The target is a DUF192 domain-containing protein from Pseudomonadota.

Target sequence: MLSLRQAARRSILMAGMLLAAVPSYAADVTFEKAQLTIATTDGKMHTFTVELALDSNQRAQGLMFRREMPADHGMVFDFGQTRQVMMWMKNTFLSLDMLFVSKDGKVETIHENAVPHSESIIDSRVPVAYVVELNAGVAKTLSITPGARVVLPSQLPAAKPD

Starting nanobody, numbered sequentially from its first residue: QVQLQESGGGLVQAGGSLRLSCAASGNTSIIAGMGWYRQAPGKEREFVAGIRSSALTYADSVKGRFTISRDNAKNTVYLQMNSLKPEDTAVYYCAAFTYDPGDQYWGQGTQVTVSS

Every structure and every outcome below is a computed prediction; none of it has been measured in an assay.

## Mutant 1: Gly102 to Leu

The starting nanobody is the first reference. Gly102 sits in the CDR3 loop, where its backbone hydrogen-bonds to the target's Arg83. The substitution adds a greasy, branched side chain where there was none. The predicted outcome is a binder likely looser than the reference, which therefore stays in place. Leu102 keeps the backbone bond and gains packing against target Arg59, Phe79, Gln81 and Arg83. Elsewhere, though, binder Tyr37, Phe47 and Thr57 each lose a packing contact, so the added bulk probably costs more than it brings.

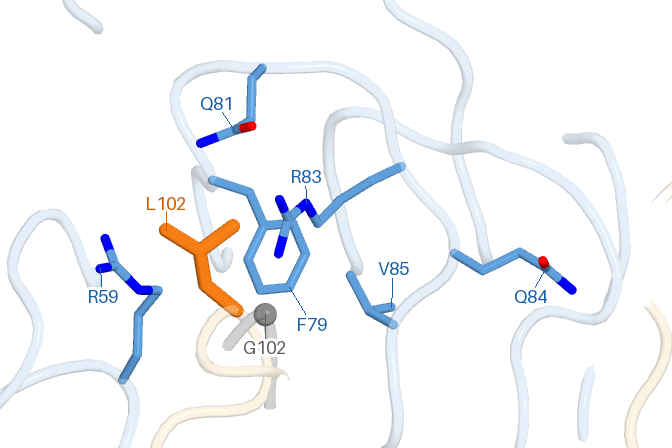
Close-up of Gly102 to Leu, with the old side chain in gray, the new one in orange, and target residues including Arg59, Phe79 and Arg83 in blue. Each close-up shows one of several predicted models, with close polar atoms joined by dashes; the text follows the consensus of the predictions, so the two can differ.

## Mutant 2: Asp100 to Asn

Asp100, also in CDR3, hydrogen-bonds to the target's Ser56, packs against Ser56 and Arg59, and forms a salt bridge with Arg59. Asn is nearly the same size but carries no charge. This substitution may render the binder far less potent at binding the target than the reference, which is kept. The model no longer settles on a reliable placement for the binder, so there are no new contacts to read. Losing the negative charge that faces Arg59 is a plausible cause.

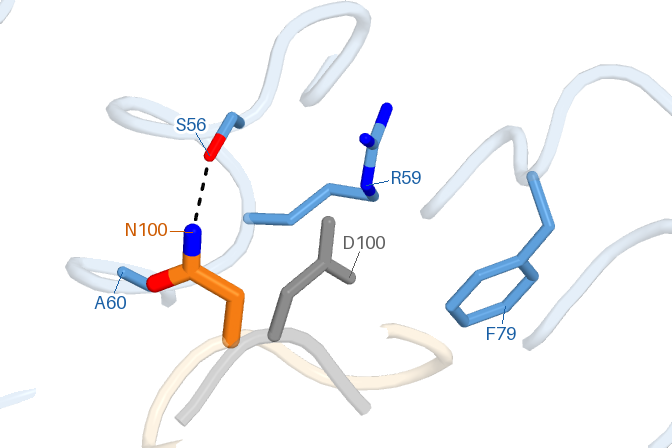
Close-up of Asp100 to Asn, with target residues Ser56, Arg59, Ala60 and Phe79.

## Mutant 3: Gln104 to Asn

Gln104 lies near the end of CDR3. Its side chain hydrogen-bonds to the backbone of the target's Gln84 and packs against Gln84 and Met86. Asn offers the same amide group on a shorter side chain. On this prediction, Gln104 to Asn would make binding stronger, and the mutant becomes the new reference. Asn104 keeps the hydrogen bond to the Gln84 backbone but gives up the packing, while binder Trp106 now packs against Met86. Perhaps the shorter side chain makes room for that large aromatic ring.

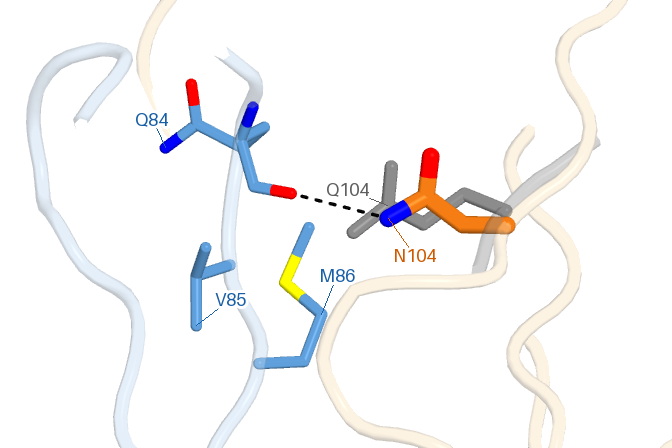
Close-up of Gln104 to Asn, with target residues Gln84, Val85 and Met86.

## Mutant 4: Phe97 to Ile

Phe97, at the start of CDR3, packs against two greasy target residues, Met86 and Ile121. Ile is also hydrophobic, but smaller and without an aromatic ring. The predicted outcome is a binder likely much looser than the reference, which stays. Again no dependable placement emerges, so the contacts cannot show what went wrong. The likeliest reading is that Ile fills this greasy spot less well than the broad ring does.

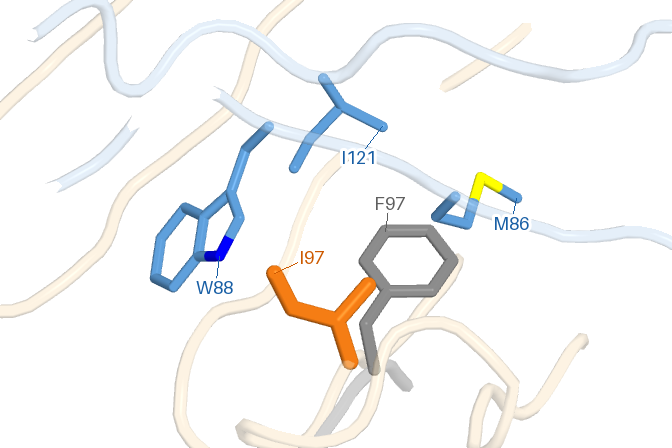
Close-up of Phe97 to Ile, with target residues Met86, Trp88 and Ile121.

## Mutant 5: Thr57 to Asn

Thr57 belongs to CDR2, and its side chain hydrogen-bonds to the backbone of the target's Ile121. Asn can still form hydrogen bonds, but it swaps a methyl group for a more polar amide. The substitution may render the binder far less potent at binding the target than the reference, which is retained. Asn57 loses the bond to Ile121 and makes only marginal contact with Ser120, while binder Phe47 also comes away from Ile121. Thr's small, partly greasy side chain seems the better match beside Ile121.

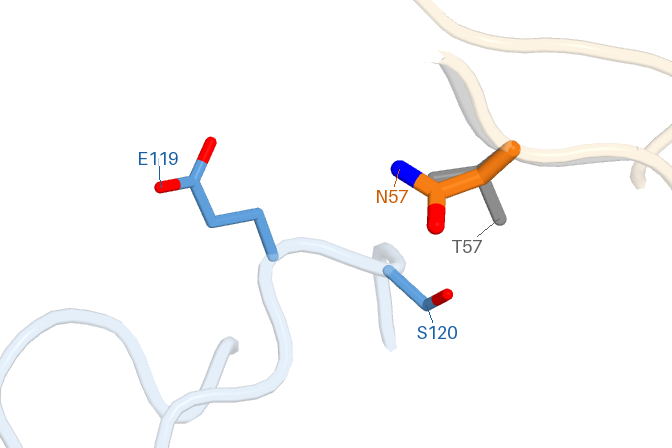
Close-up of Thr57 to Asn, with the old binder laid onto the new pose and target residues Glu119 and Ser120.

## Mutant 6: Gly102 to Phe

This mutant returns to Gly102, whose backbone hydrogen-bonds to target Arg83, and puts a large aromatic ring there. On this prediction, Gly102 to Phe would make binding much weaker, and the reference is unchanged. The binder has no trustworthy modelled placement, so no contacts can be compared. Leu at this position was also predicted to be worse, though less severely; together the two suggest that there is little room here for a bulky side chain.

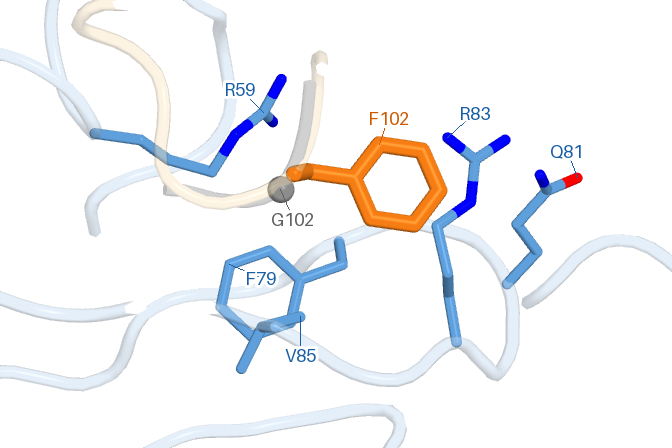
Close-up of Gly102 to Phe, with target residues Arg59, Phe79, Gln81, Arg83 and Val85.

## Mutant 7: Tyr99 to Asp

Tyr99, in CDR3, packs against the target's Trp88. The substitution exchanges a large aromatic side chain for a small, negatively charged one, with the target's Lys90 nearby. The predicted outcome is a binder likely tighter than the reference, so this mutant takes over as the reference. Asp99 forms a salt bridge with Lys90. Binder Arg52 leaves Ile121 for a salt bridge with target Glu119, although it now sits close to the like-charged Lys90. Pro101 loses its backbone bond to Met86. Opposite charges meeting at Lys90 and Glu119 probably outweigh these costs.

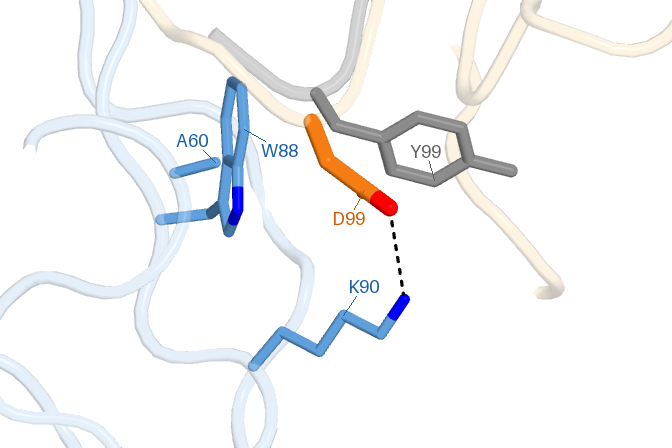
Close-up of Tyr99 to Asp, with target residues Ala60, Trp88 and Lys90.

## Mutant 8: Ala55 to Gly

Ala55, in CDR2, packs its single methyl group against the target's Glu119. Gly removes that methyl and makes the backbone more flexible. The substitution may render the binder far less potent at binding the target than the reference, which remains. The whole binder shifts in the model, and Gly55 holds no steady contact. Tyr37 loses its contacts with target Gln84, Met86 and Asp123, while binder Glu44 gains a salt bridge with Arg125. Added flexibility in the loop may contribute, but the contacts alone don't establish that.

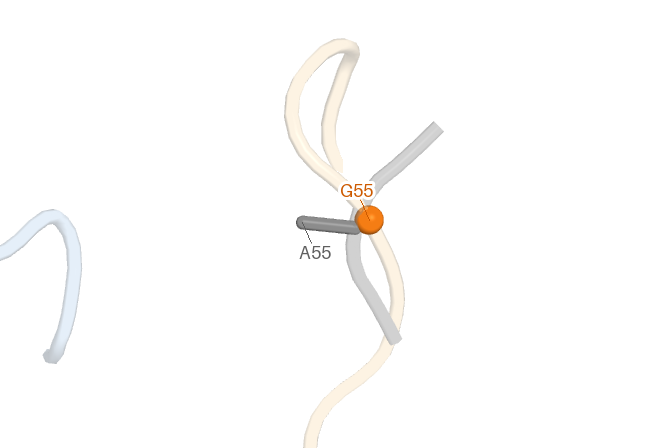
Close-up of Ala55 to Gly, with the old binder laid onto the new pose and no target residue close enough to be drawn.

## Mutant 9: Pro101 to Arg

Pro101, near the tip of CDR3, packs against target Arg59, Phe79, Met87 and Trp88. Arg is long, flexible and positively charged where Pro is compact and rigid. On this prediction, Pro101 to Arg would make binding no different, and the reference keeps Pro. Arg101's side chain hydrogen-bonds to the backbones of Arg59, Ala60 and Trp88, and packs against Phe77, Met87 and Trp88. The new polar contacts appear to offset the lost rigidity and the packing given up on Arg59 and Phe79.

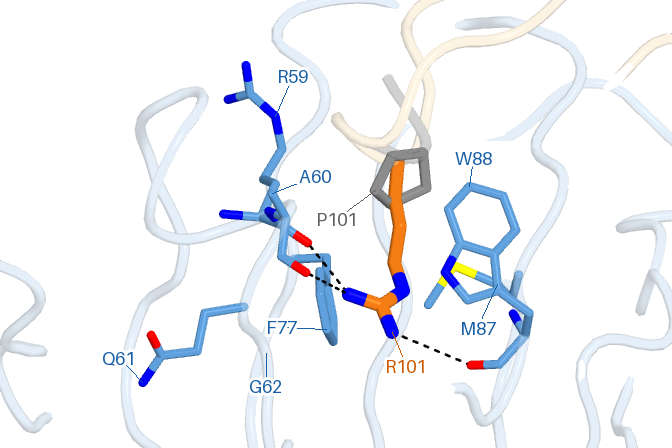
Close-up of Pro101 to Arg, with target residues including Arg59, Ala60, Met87 and Trp88.

## Mutant 10: Asp100 to Ser

Asp100 still contacts target Ser56 and Arg59 through a hydrogen bond, packing and a salt bridge. Ser is smaller and uncharged, but keeps a hydroxyl for hydrogen bonding. The predicted outcome is a binder likely tighter than the reference, and Ser100 is carried forward. It hydrogen-bonds to both the side chain and the backbone of Ser56, and packs against Ser56 and Ala60. Neighbouring binder Asp103 takes over the salt bridge with Arg59 and also bonds to Ser56. That handover may explain why losing the charge at position 100 is tolerated here, though not in the earlier Asn mutant, which was built on a different reference.

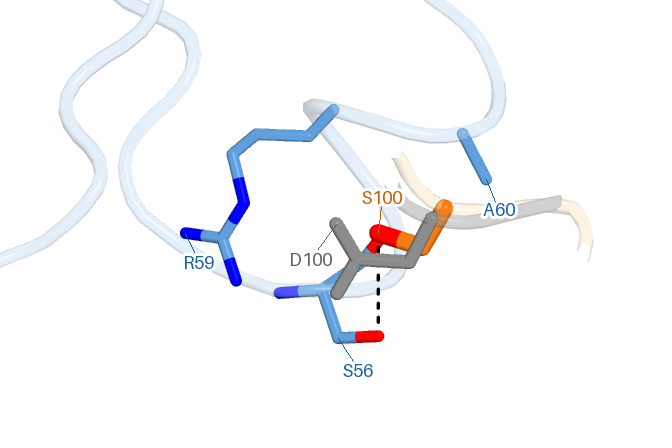
Close-up of Asp100 to Ser, with target residues Ser56, Arg59 and Ala60.

## Mutant 11: Ser100 to Tyr

Ser100 now hydrogen-bonds to Ser56 and packs against Ser56 and Ala60. Tyr keeps a hydroxyl but places it on a much larger aromatic side chain. The substitution may render the binder far less potent at binding the target than the reference, which stands. Tyr100 packs against Ser56, Asn57 and Ala60 and bonds to Asn57, yet Asp103 loses both Arg59 and Ser56. The ring's bulk probably disturbs that neighbouring network.

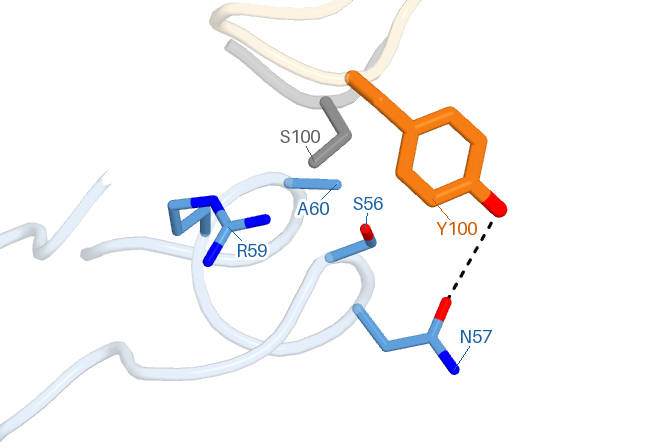
Close-up of Ser100 to Tyr, with target residues Ser56, Asn57, Arg59 and Ala60.

## Mutant 12: Pro101 to Gln

In the current reference, Pro101 packs against Arg59, Phe79, Met87 and Trp88, and its backbone hydrogen-bonds to Arg59. Gln is flexible and polar, but uncharged. On this prediction, Pro101 to Gln would make binding much weaker, so Pro101 remains. Gln101's side chain bonds to the backbones of Arg59 and Trp88, but packing on Arg59 and Phe79 disappears, as do Asp103's contacts with Ser56 and Arg59. Those losses plausibly dominate. Arg was tolerated here, but before Ser100 was in place, so the two results are not directly comparable.

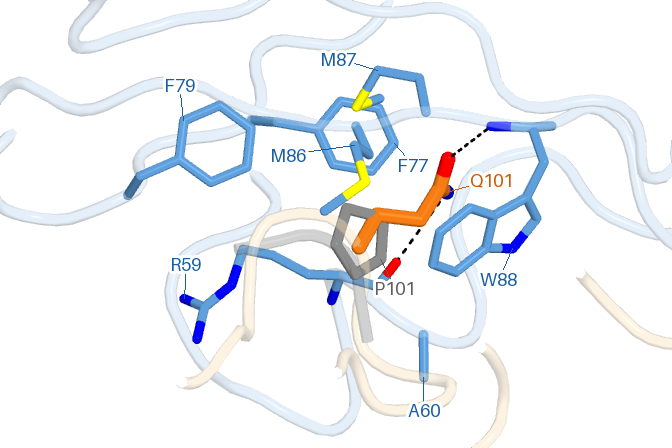
Close-up of Pro101 to Gln, with target residues including Arg59, Phe79, Met87 and Trp88.

## Mutant 13: Asp99 to Ile

Asp99 holds the salt bridge with the target's Lys90. Ile replaces its charge with a greasy, branched side chain. The predicted outcome is a binder likely much looser than the reference, which is kept. Ile99 packs against Trp88, but the salt bridge is gone, Phe97 no longer packs against Trp88, and Pro101 loses its backbone bond to Arg59. Greasy contact with Trp88 seems a poor substitute for a charge facing Lys90.

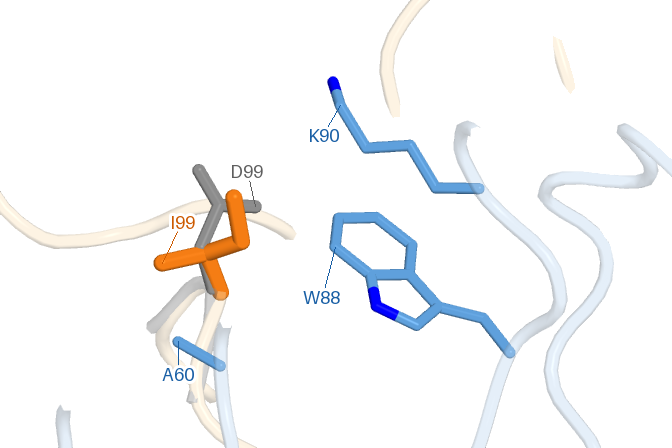
Close-up of Asp99 to Ile, with target residues Ala60, Trp88 and Lys90.

## Mutant 14: Ser100 to Gly

Here Ser100, with its hydrogen bonds to Ser56 and packing on Ser56 and Ala60, gives way to a residue with no side chain. The substitution may render the binder far less potent at binding the target than the reference, which is unchanged. Gly100 merely grazes Ala60, and Arg52 no longer packs against Glu119. Losing the hydroxyl's bonds to Ser56 is the simplest explanation.

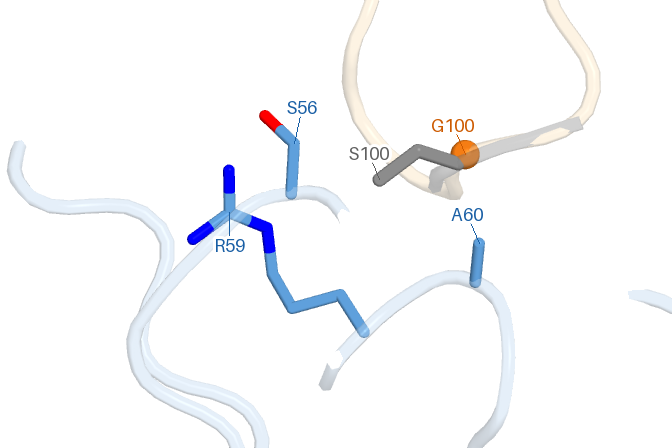
Close-up of Ser100 to Gly, with target residues Ser56, Arg59 and Ala60.

## Mutant 15: Ser100 to Ile

Ile keeps some bulk at position 100 but cannot replace the hydrogen bonds Ser100 makes to Ser56. On this prediction, Ser100 to Ile would make binding weaker, and the reference holds. Ile100 packs only against Ser56, and Asp103 loses its contacts with Ser56 and Arg59. A greasy side chain seems unsuited to this polar patch.

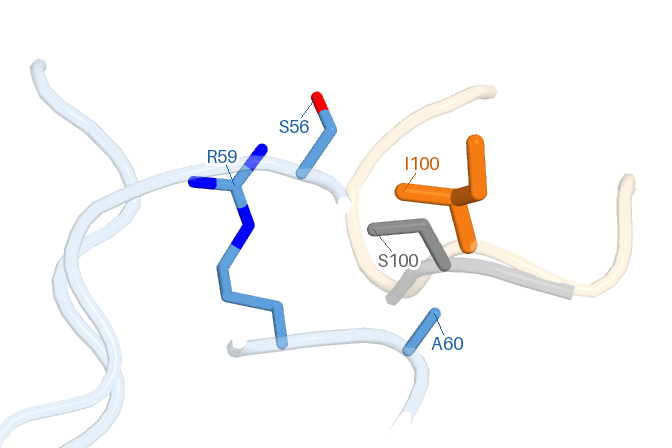
Close-up of Ser100 to Ile, with target residues Ser56, Arg59 and Ala60.

## The overall best design

The best design combines Gln104 to Asn, Tyr99 to Asp and Asp100 to Ser, and is predicted to bind far more strongly than the starting nanobody.

Final sequence: QVQLQESGGGLVQAGGSLRLSCAASGNTSIIAGMGWYRQAPGKEREFVAGIRSSALTYADSVKGRFTISRDNAKNTVYLQMNSLKPEDTAVYYCAAFTDSPGDNYWGQGTQVTVSS

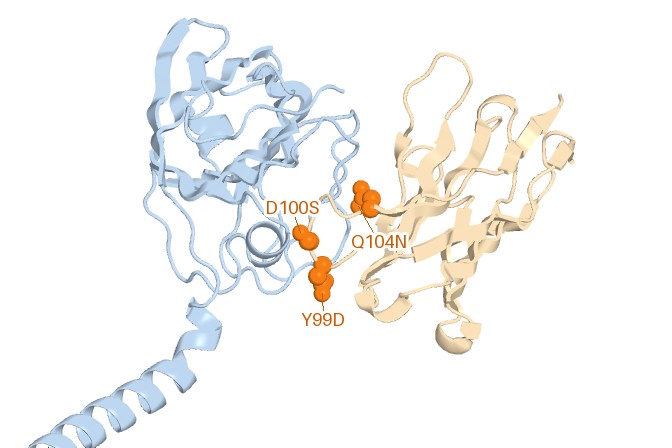
The whole final complex, with the target in pale blue, the binder in pale orange, and the side chains that differ from the start as orange spheres.

## What this target wants from a binder

The predictions favor a CDR3 that matches charge and polarity residue by residue. Position 99 wants a negative charge facing Lys90; Tyr and Ile, which both pack on Trp88 instead, are predicted to be weaker. Position 100 favors a small hydroxyl side chain beside Ser56. Gly, Ile and Tyr all fare worse there, and Asp103 is best left free to reach Arg59. At position 104, a short amide is preferred to a longer one.

Greasy contacts matter too. Phe97 covers Met86 and Ile121, and Ile is no replacement. In CDR2, Thr57 suits the edge of Ile121 and Ala55 sits against Glu119; the one substitution tried at each is predicted to be much worse. Pro101 is the safe choice at its position, since Arg only matched it in an earlier reference and Gln fell well short.

The main thing to avoid is bulk at position 102, where both Leu and Phe lose ground. More contacts at one residue don't guarantee a better binder if its neighbours lose theirs.